# Fitting an antibody to a Bacillus LuxR-type domain

An exposed hydrophobic patch with charged residues beside it poses a chemical problem: a binder must cover the nonpolar surface without stripping water from charges that it cannot pair. The target here, an HTH luxR-type domain-containing protein from Bacillus, presents such a site across its helices and loops.

The target sequence is: MKRMLTERELEVAIYVAKGLTDAEISRKIYVSPRRISTIINHIKEKWHIHSRVELGILVYHYGFIDAPLFSNKESHLFEKVAQ

The starting antibody Fv is: VH: QVQLVQSGAEVKKPGSSVKVSCKASGYTFTRYFISWVRQAPGQGLEYLGIIWPQLDVTNYNEKFKGRVTITADKSTSTAYMELSSLRSEDTAVYYCARSDWGKDDGDLTSDVWGQGTMVTVSS VL: DVVMTQSPLSLPVTLGQPASISCRSSQSFDSSPIPYILYWFQQRPGQSPRRLIYETSNRASGVPDRFSGSGSGTDFTLKISRVEAEDVGVYYCMQGNYIYLTFGQGTKLEIK

Co-folded model of the target and the binder:
Amino acid sequence: MKRMLTERELEVAIYVAKGLTDAEISRKIYVSPRRISTIINHIKEKWHIHSRVELGILVYHYGFIDAPLFSNKESHLFEKVAQ
Amino acid sequence: QVQLVQSGAEVKKPGSSVKVSCKASGYTFTRYFISWVRQAPGQGLEYLGIIWPQLDVTNYNEKFKGRVTITADKSTSTAYMELSSLRSEDTAVYYCARSDWGKDDGDLTSDVWGQGTMVTVSS
Amino acid sequence: DVVMTQSPLSLPVTLGQPASISCRSSQSFDSSPIPYILYWFQQRPGQSPRRLIYETSNRASGVPDRFSGSGSGTDFTLKISRVEAEDVGVYYCMQGNYIYLTFGQGTKLEIK
Repeated sequence: MKRMLTERELEVAIYVAKGLTDAEISRKIYVSPRRISTIINHIKEKWHIHSRVELGILVYHYGFIDAPLFSNKESHLFEKVAQ
Repeated sequence: QVQLVQSGAEVKKPGSSVKVSCKASGYTFTRYFISWVRQAPGQGLEYLGIIWPQLDVTNYNEKFKGRVTITADKSTSTAYMELSSLRSEDTAVYYCARSDWGKDDGDLTSDVWGQGTMVTVSS
Repeated sequence: DVVMTQSPLSLPVTLGQPASISCRSSQSFDSSPIPYILYWFQQRPGQSPRRLIYETSNRASGVPDRFSGSGSGTDFTLKISRVEAEDVGVYYCMQGNYIYLTFGQGTKLEIK
């Protein structure tokens, strides 16, 4: 199986790492929420991960997004990672 | 038909900056990453950084972080690389290249490099 | 940080004979959820680099079948089955990880 994300999959991965919900991503790229869920599952399969948290960590780790400035909004992301 | 055309050669003094342009044509500019690579005379290839114009995502080689800035203008399909605080060891040919990373097929007609821009830094 | 190490750095070859260039990575390409992709580039004198091989073993469009790539893990090889005069130049392996690229030092191929 090819492990490289497609352009669309990478776009979705970055939005997930930025904290958007499937519904928010759906509206941004004009794709149904069911399609967004399917794309996320393909990303998890390609990257051999099991969770949205892992997806967000990898997107950040490999530098697709900058480290967030710690603000009221960004404390929400860290709470999700810490569980 | 896919082309990357770079701006012309530049001669610069130490301490100044240079901004090299890379005009893309023949494809959908925002869908591909543009990387920047340099080559000092008689030396190998060295990665500077990358941009994905779709989401304005950038990443830089840590060696150059703080001195290099990569941008894109979607309205003109042009990427830019700016290197500041120039030194003589920055004398090199600077290339832009389109990355086909993230494509499903192995369409290698997308292997596109600019012609290179010679930047000479001398007192 | 992934380091790509090529050998040899200089490769004089008799016309019509085979050539082999080795590339070793400091990290296994199987050690990360995000794939590392291995490429080979050719740079002829006075020209921009040209991609020869992508994804370890796939020839780029327009690349002669005398070029082949192989390898896995940390060890990769570019082979030229019969060197021609037009093959003179510097050959680079490169690791790509979406947004970070690392080149080997280059191997200068010359006709002796």

All structures and binding outcomes here are predictions from modeled target–binder complexes, not measurements. Antibody residues carry H: or L: for the heavy or light chain and are numbered sequentially along each; residues without a prefix belong to the target. Each mutant is made from, and compared with, the parent sequence, meaning the best design so far.

## The light-chain loops and CDR-H3

If L:Ile37→Tyr, L:Tyr98→Phe and L:Ile99→Leu are made together, does binding suffer? L:Ile37 rests on Met4, L:Tyr98 touches Met4 and Phe64 and hydrogen-bonds to the Leu5 backbone, and L:Ile99 covers Gly63 and Phe64.

Yes, predicted binding suffers badly, and the mutant has no reliable pose. Losing the tyrosine hydroxyl or crowding Met4 could be responsible, but this mutant cannot separate the edits.

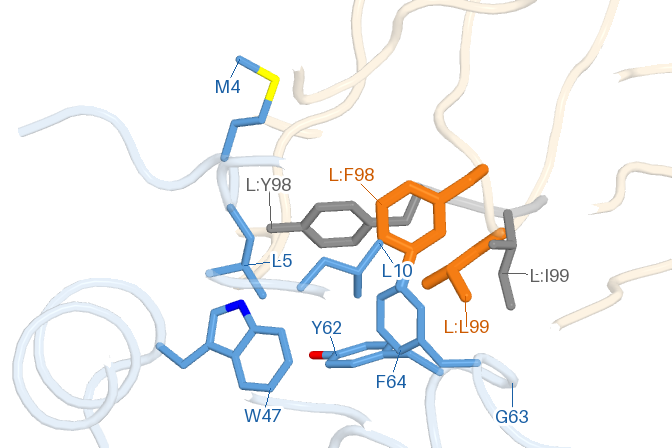
L:Tyr98→Phe and L:Ile99→Leu near Met4, Leu5, Gly63 and Phe64, with old side chains gray, new ones orange and target residues blue. Throughout, dashed lines are the polar contacts of just the one model drawn; some don't hold up in repeat predictions, and the text doesn't count them.

What effect does H:Gly102→Asp have on affinity? The glycine only grazes the target from Met4 to Glu7.

Computed affinity decreases sharply, and no dependable complex emerges. Glycine may provide clearance or a backbone bend that aspartate cannot, and the new carboxylate may also repel Glu7.

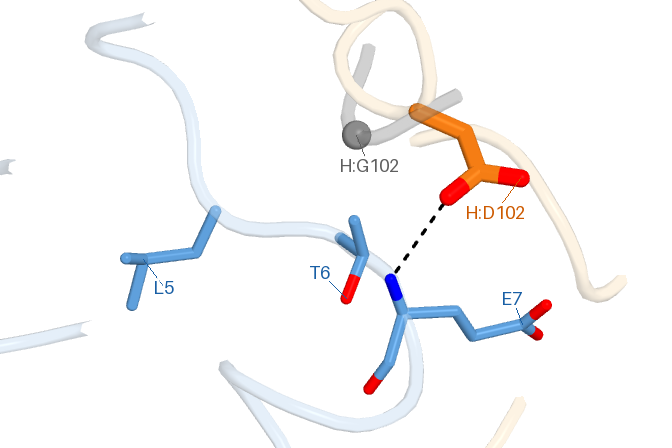
H:Gly102→Asp beside Leu5, Thr6 and Glu7.

Do H:Trp101→Tyr, L:Ile34→Arg and L:Ile99→Met together do anything to binding? H:Trp101 lies against Leu10 and Phe64, L:Ile34 against Trp47 and Tyr62, and L:Ile99 against Gly63 and Phe64.

Yes, they greatly weaken predicted binding and leave the antibody's placement uncertain. Burying arginine's charge in a hydrophobic patch is one plausible cost, though either other edit could contribute.

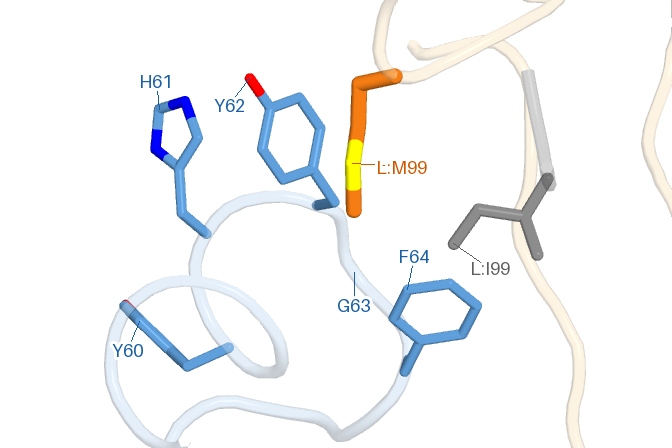
L:Ile99→Met near Tyr62, Gly63 and Phe64, with the mutant laid onto the pose of the parent sequence.

What are H:Arg31→Asn, H:Gly102→Asp and L:Asn97→Leu likely to do to binding? H:Arg31 forms a salt bridge with Glu7, H:Gly102 skims Met4 through Glu7, and L:Asn97 just reaches Tyr62.

They are predicted to diminish it severely, with no trustworthy pose. H:Gly102→Asp is damaging enough alone to account for this, so the cost of giving up the arginine's salt bridge stays unknown.

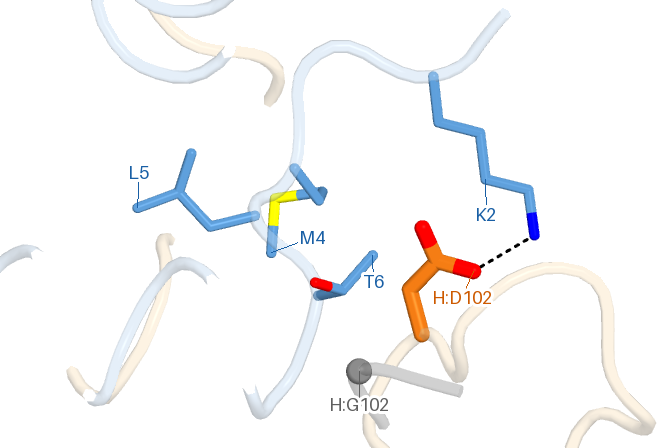
H:Gly102→Asp with Lys2, Met4, Leu5 and Thr6.

## The polar contacts of the heavy chain

Would binding suffer with H:Gln54→Lys, H:Asp104→Glu and L:Tyr36→Asn? H:Gln54 hydrogen-bonds to Glu11, while H:Asp104 and L:Tyr36 only brush Lys2 and Tyr62, respectively.

No, predicted binding improves, and this mutant becomes the parent sequence. H:Lys54 forms salt bridges with Glu7 and Glu11. H:Glu104 pairs with Lys46, lies against Met4 and Thr6, and makes a backbone-to-backbone hydrogen bond with Leu5, although it comes close to the like-charged Glu9. L:Asn36 makes no lasting contact, and L:Pro33 leaves Leu58. Better charge pairing probably explains the gain, but no single edit can take the credit.

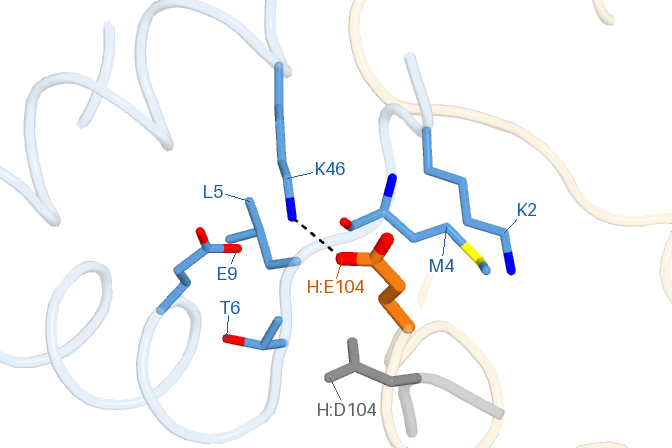
H:Asp104→Glu among Met4, Leu5, Thr6, Glu9 and Lys46, with the old binder laid onto the new pose.

How does H:Asn59→Thr affect affinity? The asparagine sits against Gly63 and hydrogen-bonds to its backbone.

Modeled affinity decreases. Threonine still touches Gly63 but loses the hydrogen bond, probably because its hydroxyl has less reach than the amide. Elsewhere, H:Glu104 loses both its Lys46 salt bridge and its close approach to Glu9.

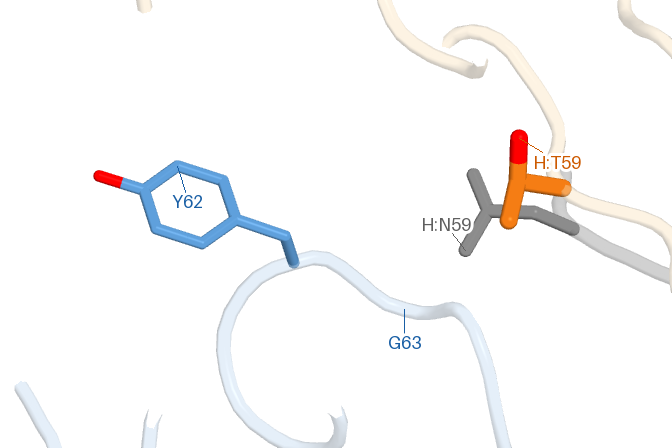
H:Asn59→Thr beside Tyr62 and Gly63.

## The aromatic patch and its neighbors

Does L:Ile99→Leu do anything to binding on its own? The isoleucine contacts Gly63 and Phe64.

Yes, it strengthens predicted binding, and the edit joins the parent sequence. Leucine keeps Phe64 and lets go of Gly63, while neighboring L:Tyr98 gains contact with Tyr62. Moving the side-chain branch away from the backbone may let the loop settle better. The earlier loss with this edit therefore probably involves its companions, L:Ile37→Tyr and L:Tyr98→Phe, although the parent sequence has changed too.

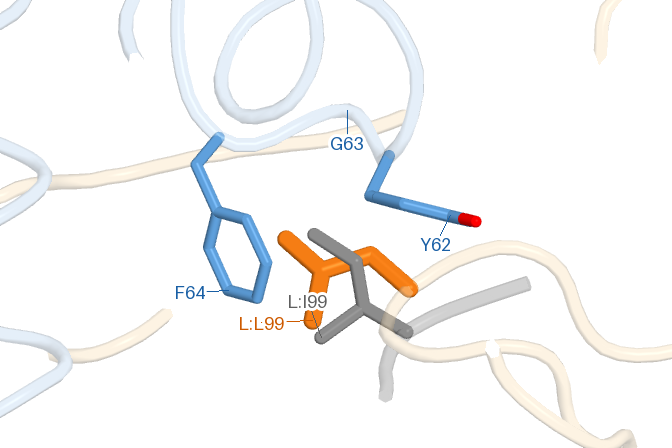
L:Ile99→Leu next to Tyr62, Gly63 and Phe64.

What is the likely result of H:Phe33→Tyr, H:Gly102→Tyr and L:Ile34→Tyr? H:Phe33 now touches Phe64, H:Gly102 grazes Met4 and Leu5, and L:Ile34 nestles among Met4, Trp47 and Tyr62.

Binding is expected to diminish greatly, and the mutant cannot be placed with confidence. Every edit adds bulk, so crowding is a reasonable guess. That would fit a need for glycine at H:102, without proving it.

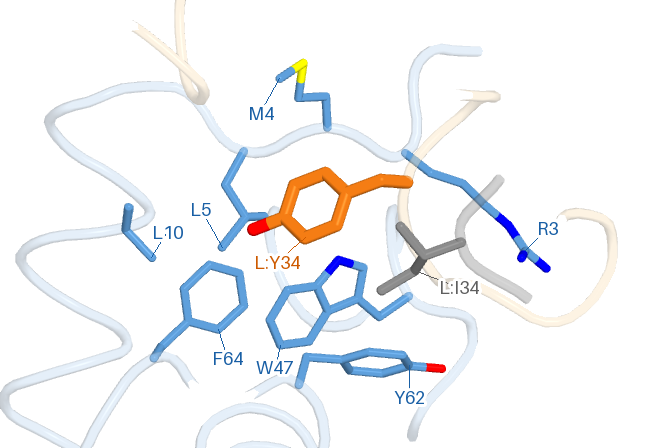
L:Ile34→Tyr among Met4, Trp47 and Tyr62.

If L:Asn97→Leu is made alone, does binding suffer? In the parent sequence, this asparagine leans on Tyr62.

Yes, predicted binding suffers. Leucine still meets Tyr62, so the local contact does not explain the loss. The cause may be an indirect shift in CDR-H3: H:Lys103 no longer packs against Glu7, and H:Glu104 loses Met4 and its backbone hydrogen bond with Leu5.

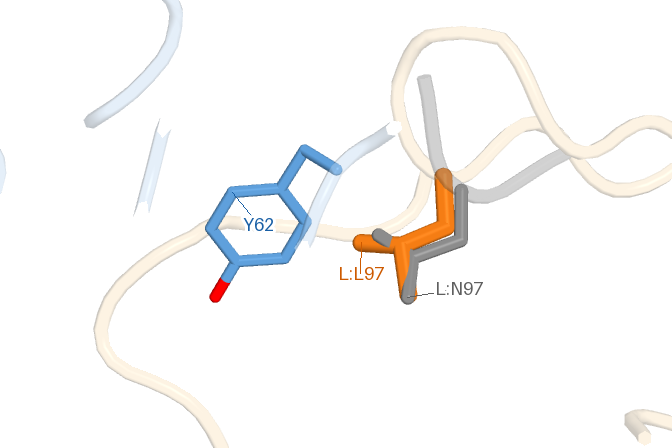
L:Asn97→Leu against Tyr62.

What happens to affinity with H:Leu55→Phe, H:Asp105→Ser and L:Tyr100→Ile? H:Leu55 lies across Glu11, Ile14 and Tyr15. H:Asp105 touches Thr6 and hydrogen-bonds to the Glu7 backbone, and L:Tyr100 covers Tyr62 and Gly63.

Computed affinity decreases steeply. H:Phe55 keeps only Glu11, L:Ile100 keeps only Tyr62, and H:Ser105 has no stable contact. L:Tyr98 gains a hydrogen bond to Trp47, but H:Trp52, H:Lys103 and H:Glu104 all lose some packing. The damage seems spread across the interface and cannot be assigned to one edit.

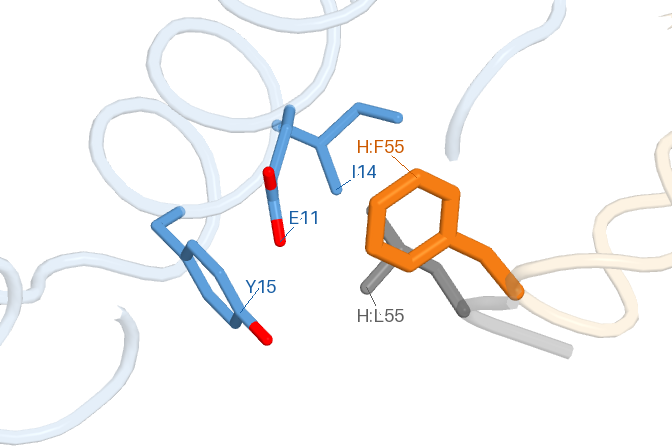
H:Leu55→Phe facing Glu11, Ile14 and Tyr15.

Does L:Pro33→Val change binding at all? The proline's backbone hydrogen-bonds to Arg3.

Not really: the edit is predicted to be about neutral, and the parent sequence keeps proline. Valine gives up the hydrogen bond and settles against Trp47, Leu58 and Tyr62, so the new hydrophobic contact may roughly repay the lost polar one.

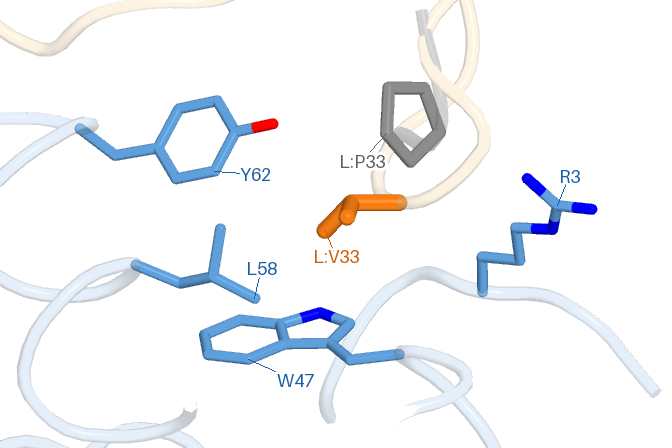
L:Pro33→Val with Arg3, Trp47, Leu58 and Tyr62.

What is L:Tyr98→Leu likely to do to binding? The tyrosine sits among Met4, Trp47, Tyr62 and Phe64.

It is predicted to diminish it. Leucine retains the aromatic neighbors but loses Met4. H:Asn59 gains a hydrogen bond to the Tyr62 backbone and L:Pro33 regains Leu58, without making up the difference. A broad, flat ring probably fills this space better than a shorter, branched chain.

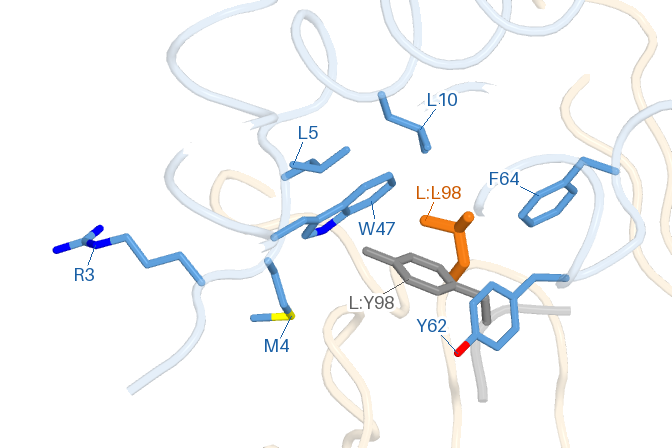
L:Tyr98→Leu amid Met4, Trp47, Tyr62 and Phe64.

## The heavy chain along the acidic helix

Would binding suffer with H:Val57→Thr? The valine spans Ile14 and Phe64.

Yes, modeled binding suffers. Threonine keeps Phe64 but loses Ile14. Farther away, H:Asp105 lets go of Thr6 and Glu7, and L:Pro35 of Arg3. Since threonine and valine are nearly the same shape, the likely problem is a hydroxyl placed between nonpolar groups.

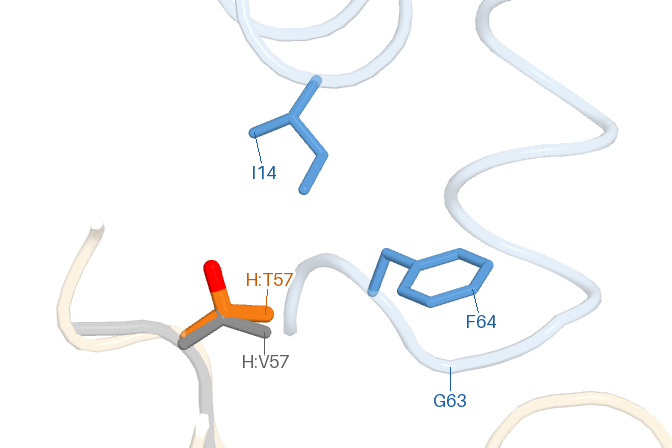
H:Val57→Thr near Ile14, Gly63 and Phe64.

What effect does H:Trp52→Ile have on affinity? The tryptophan stretches over Glu7, Leu10, Glu11 and Ile14.

Predicted affinity decreases drastically, and no convincing pose remains. The indole ring covers successive turns of the helix, an area that isoleucine, though also hydrophobic, is presumably too small to span.

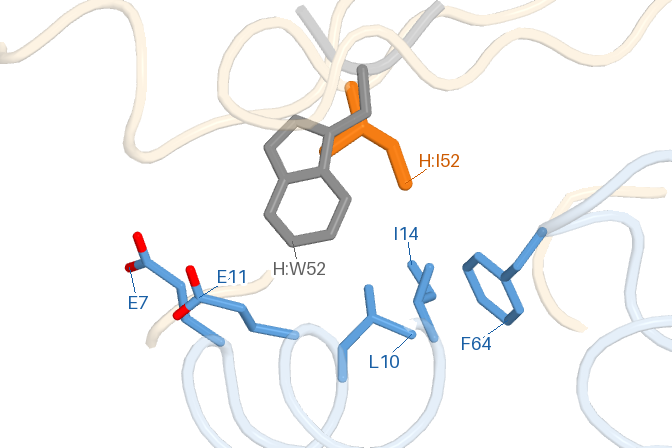
H:Trp52→Ile over Glu7, Leu10, Glu11 and Ile14.

Does H:Asp105→Glu do anything to binding? The aspartate rests on Thr6 and hydrogen-bonds to the Glu7 backbone.

Yes, it weakens computed binding. Glutamate touches Lys2 instead, while H:Lys103 loses its packing against Glu7 and H:Glu104 its backbone bond with Leu5. With the charge unchanged, length is the likely cause: the extra methylene may carry the carboxylate past its backbone partner.

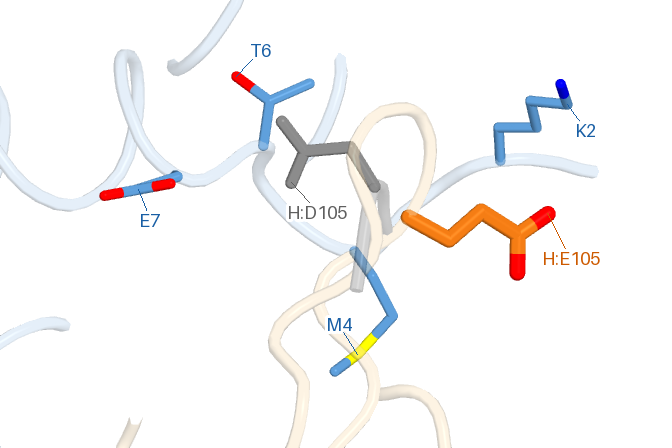
H:Asp105→Glu alongside Lys2, Thr6 and Glu7.

What is H:Lys54→Thr likely to do to binding? The lysine forms salt bridges with Glu7 and Glu11.

It is expected to diminish it greatly. Short, uncharged threonine hardly reaches either glutamate, and H:Val57, H:Lys103 and H:Glu104 lose packing too. This suggests that a long, positive side chain suits the acidic helix, though it does not isolate lysine's advantage over the original glutamine.

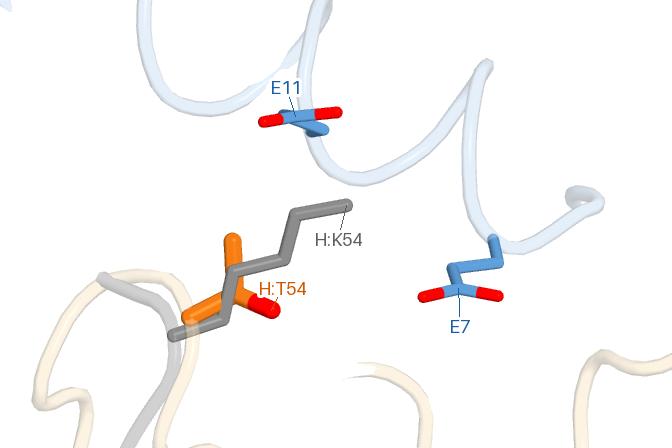
H:Lys54→Thr opposite Glu7 and Glu11.

## The whole interface

The best design carries H:Gln54→Lys, H:Asp104→Glu, L:Tyr36→Asn and L:Ile99→Leu. It is predicted to bind far better than the starting antibody, with moderate confidence in the modeled interface.

Its sequence is: VH: QVQLVQSGAEVKKPGSSVKVSCKASGYTFTRYFISWVRQAPGQGLEYLGIIWPKLDVTNYNEKFKGRVTITADKSTSTAYMELSSLRSEDTAVYYCARSDWGKEDGDLTSDVWGQGTMVTVSS VL: DVVMTQSPLSLPVTLGQPASISCRSSQSFDSSPIPNILYWFQQRPGQSPRRLIYETSNRASGVPDRFSGSGSGTDFTLKISRVEAEDVGVYYCMQGNYLYLTFGQGTKLEIK

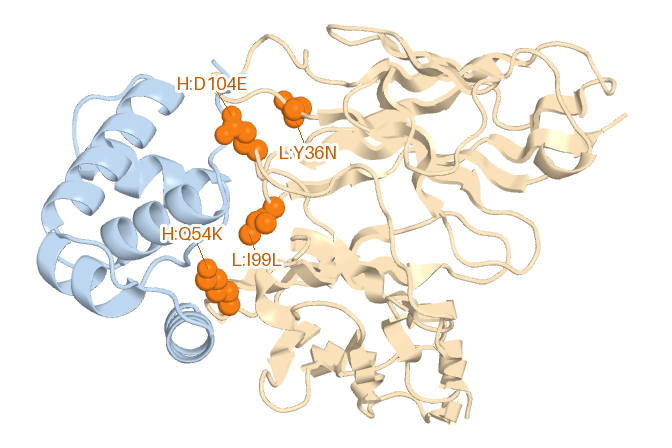
The whole final complex, with the target pale blue, the binder pale orange and the side chains that differ from the start as orange spheres.

What does this target want from a binder? Along the acidic helix, the predictions favor a broad aromatic ring at H:52, a long positive side chain at H:54 to meet Glu7 and Glu11, and a nonpolar residue at H:57 between Ile14 and Phe64. H:Arg31 and H:Lys103 also pair with Glu7, and H:Leu55 covers Ile14 and Tyr15, but none of these is tested alone.

Beside the target's N-terminal loop, they favor glycine at H:102 and the short aspartate at H:105. Glutamate at H:104 reaches Lys46, though its own contribution is not isolated. Around Trp47, Tyr62 and Phe64, they favor tyrosine at L:98, leucine at L:99, and asparagine at L:97 and H:59, the latter bonding to the Gly63 backbone. L:33 accepts either proline or valine.

The predictions argue against shrinking the rings at H:52 and L:98, adding a hydroxyl at H:57, replacing the CDR-H3 glycine at H:102, or altering the reach of side chains that hydrogen-bond to the target's backbone.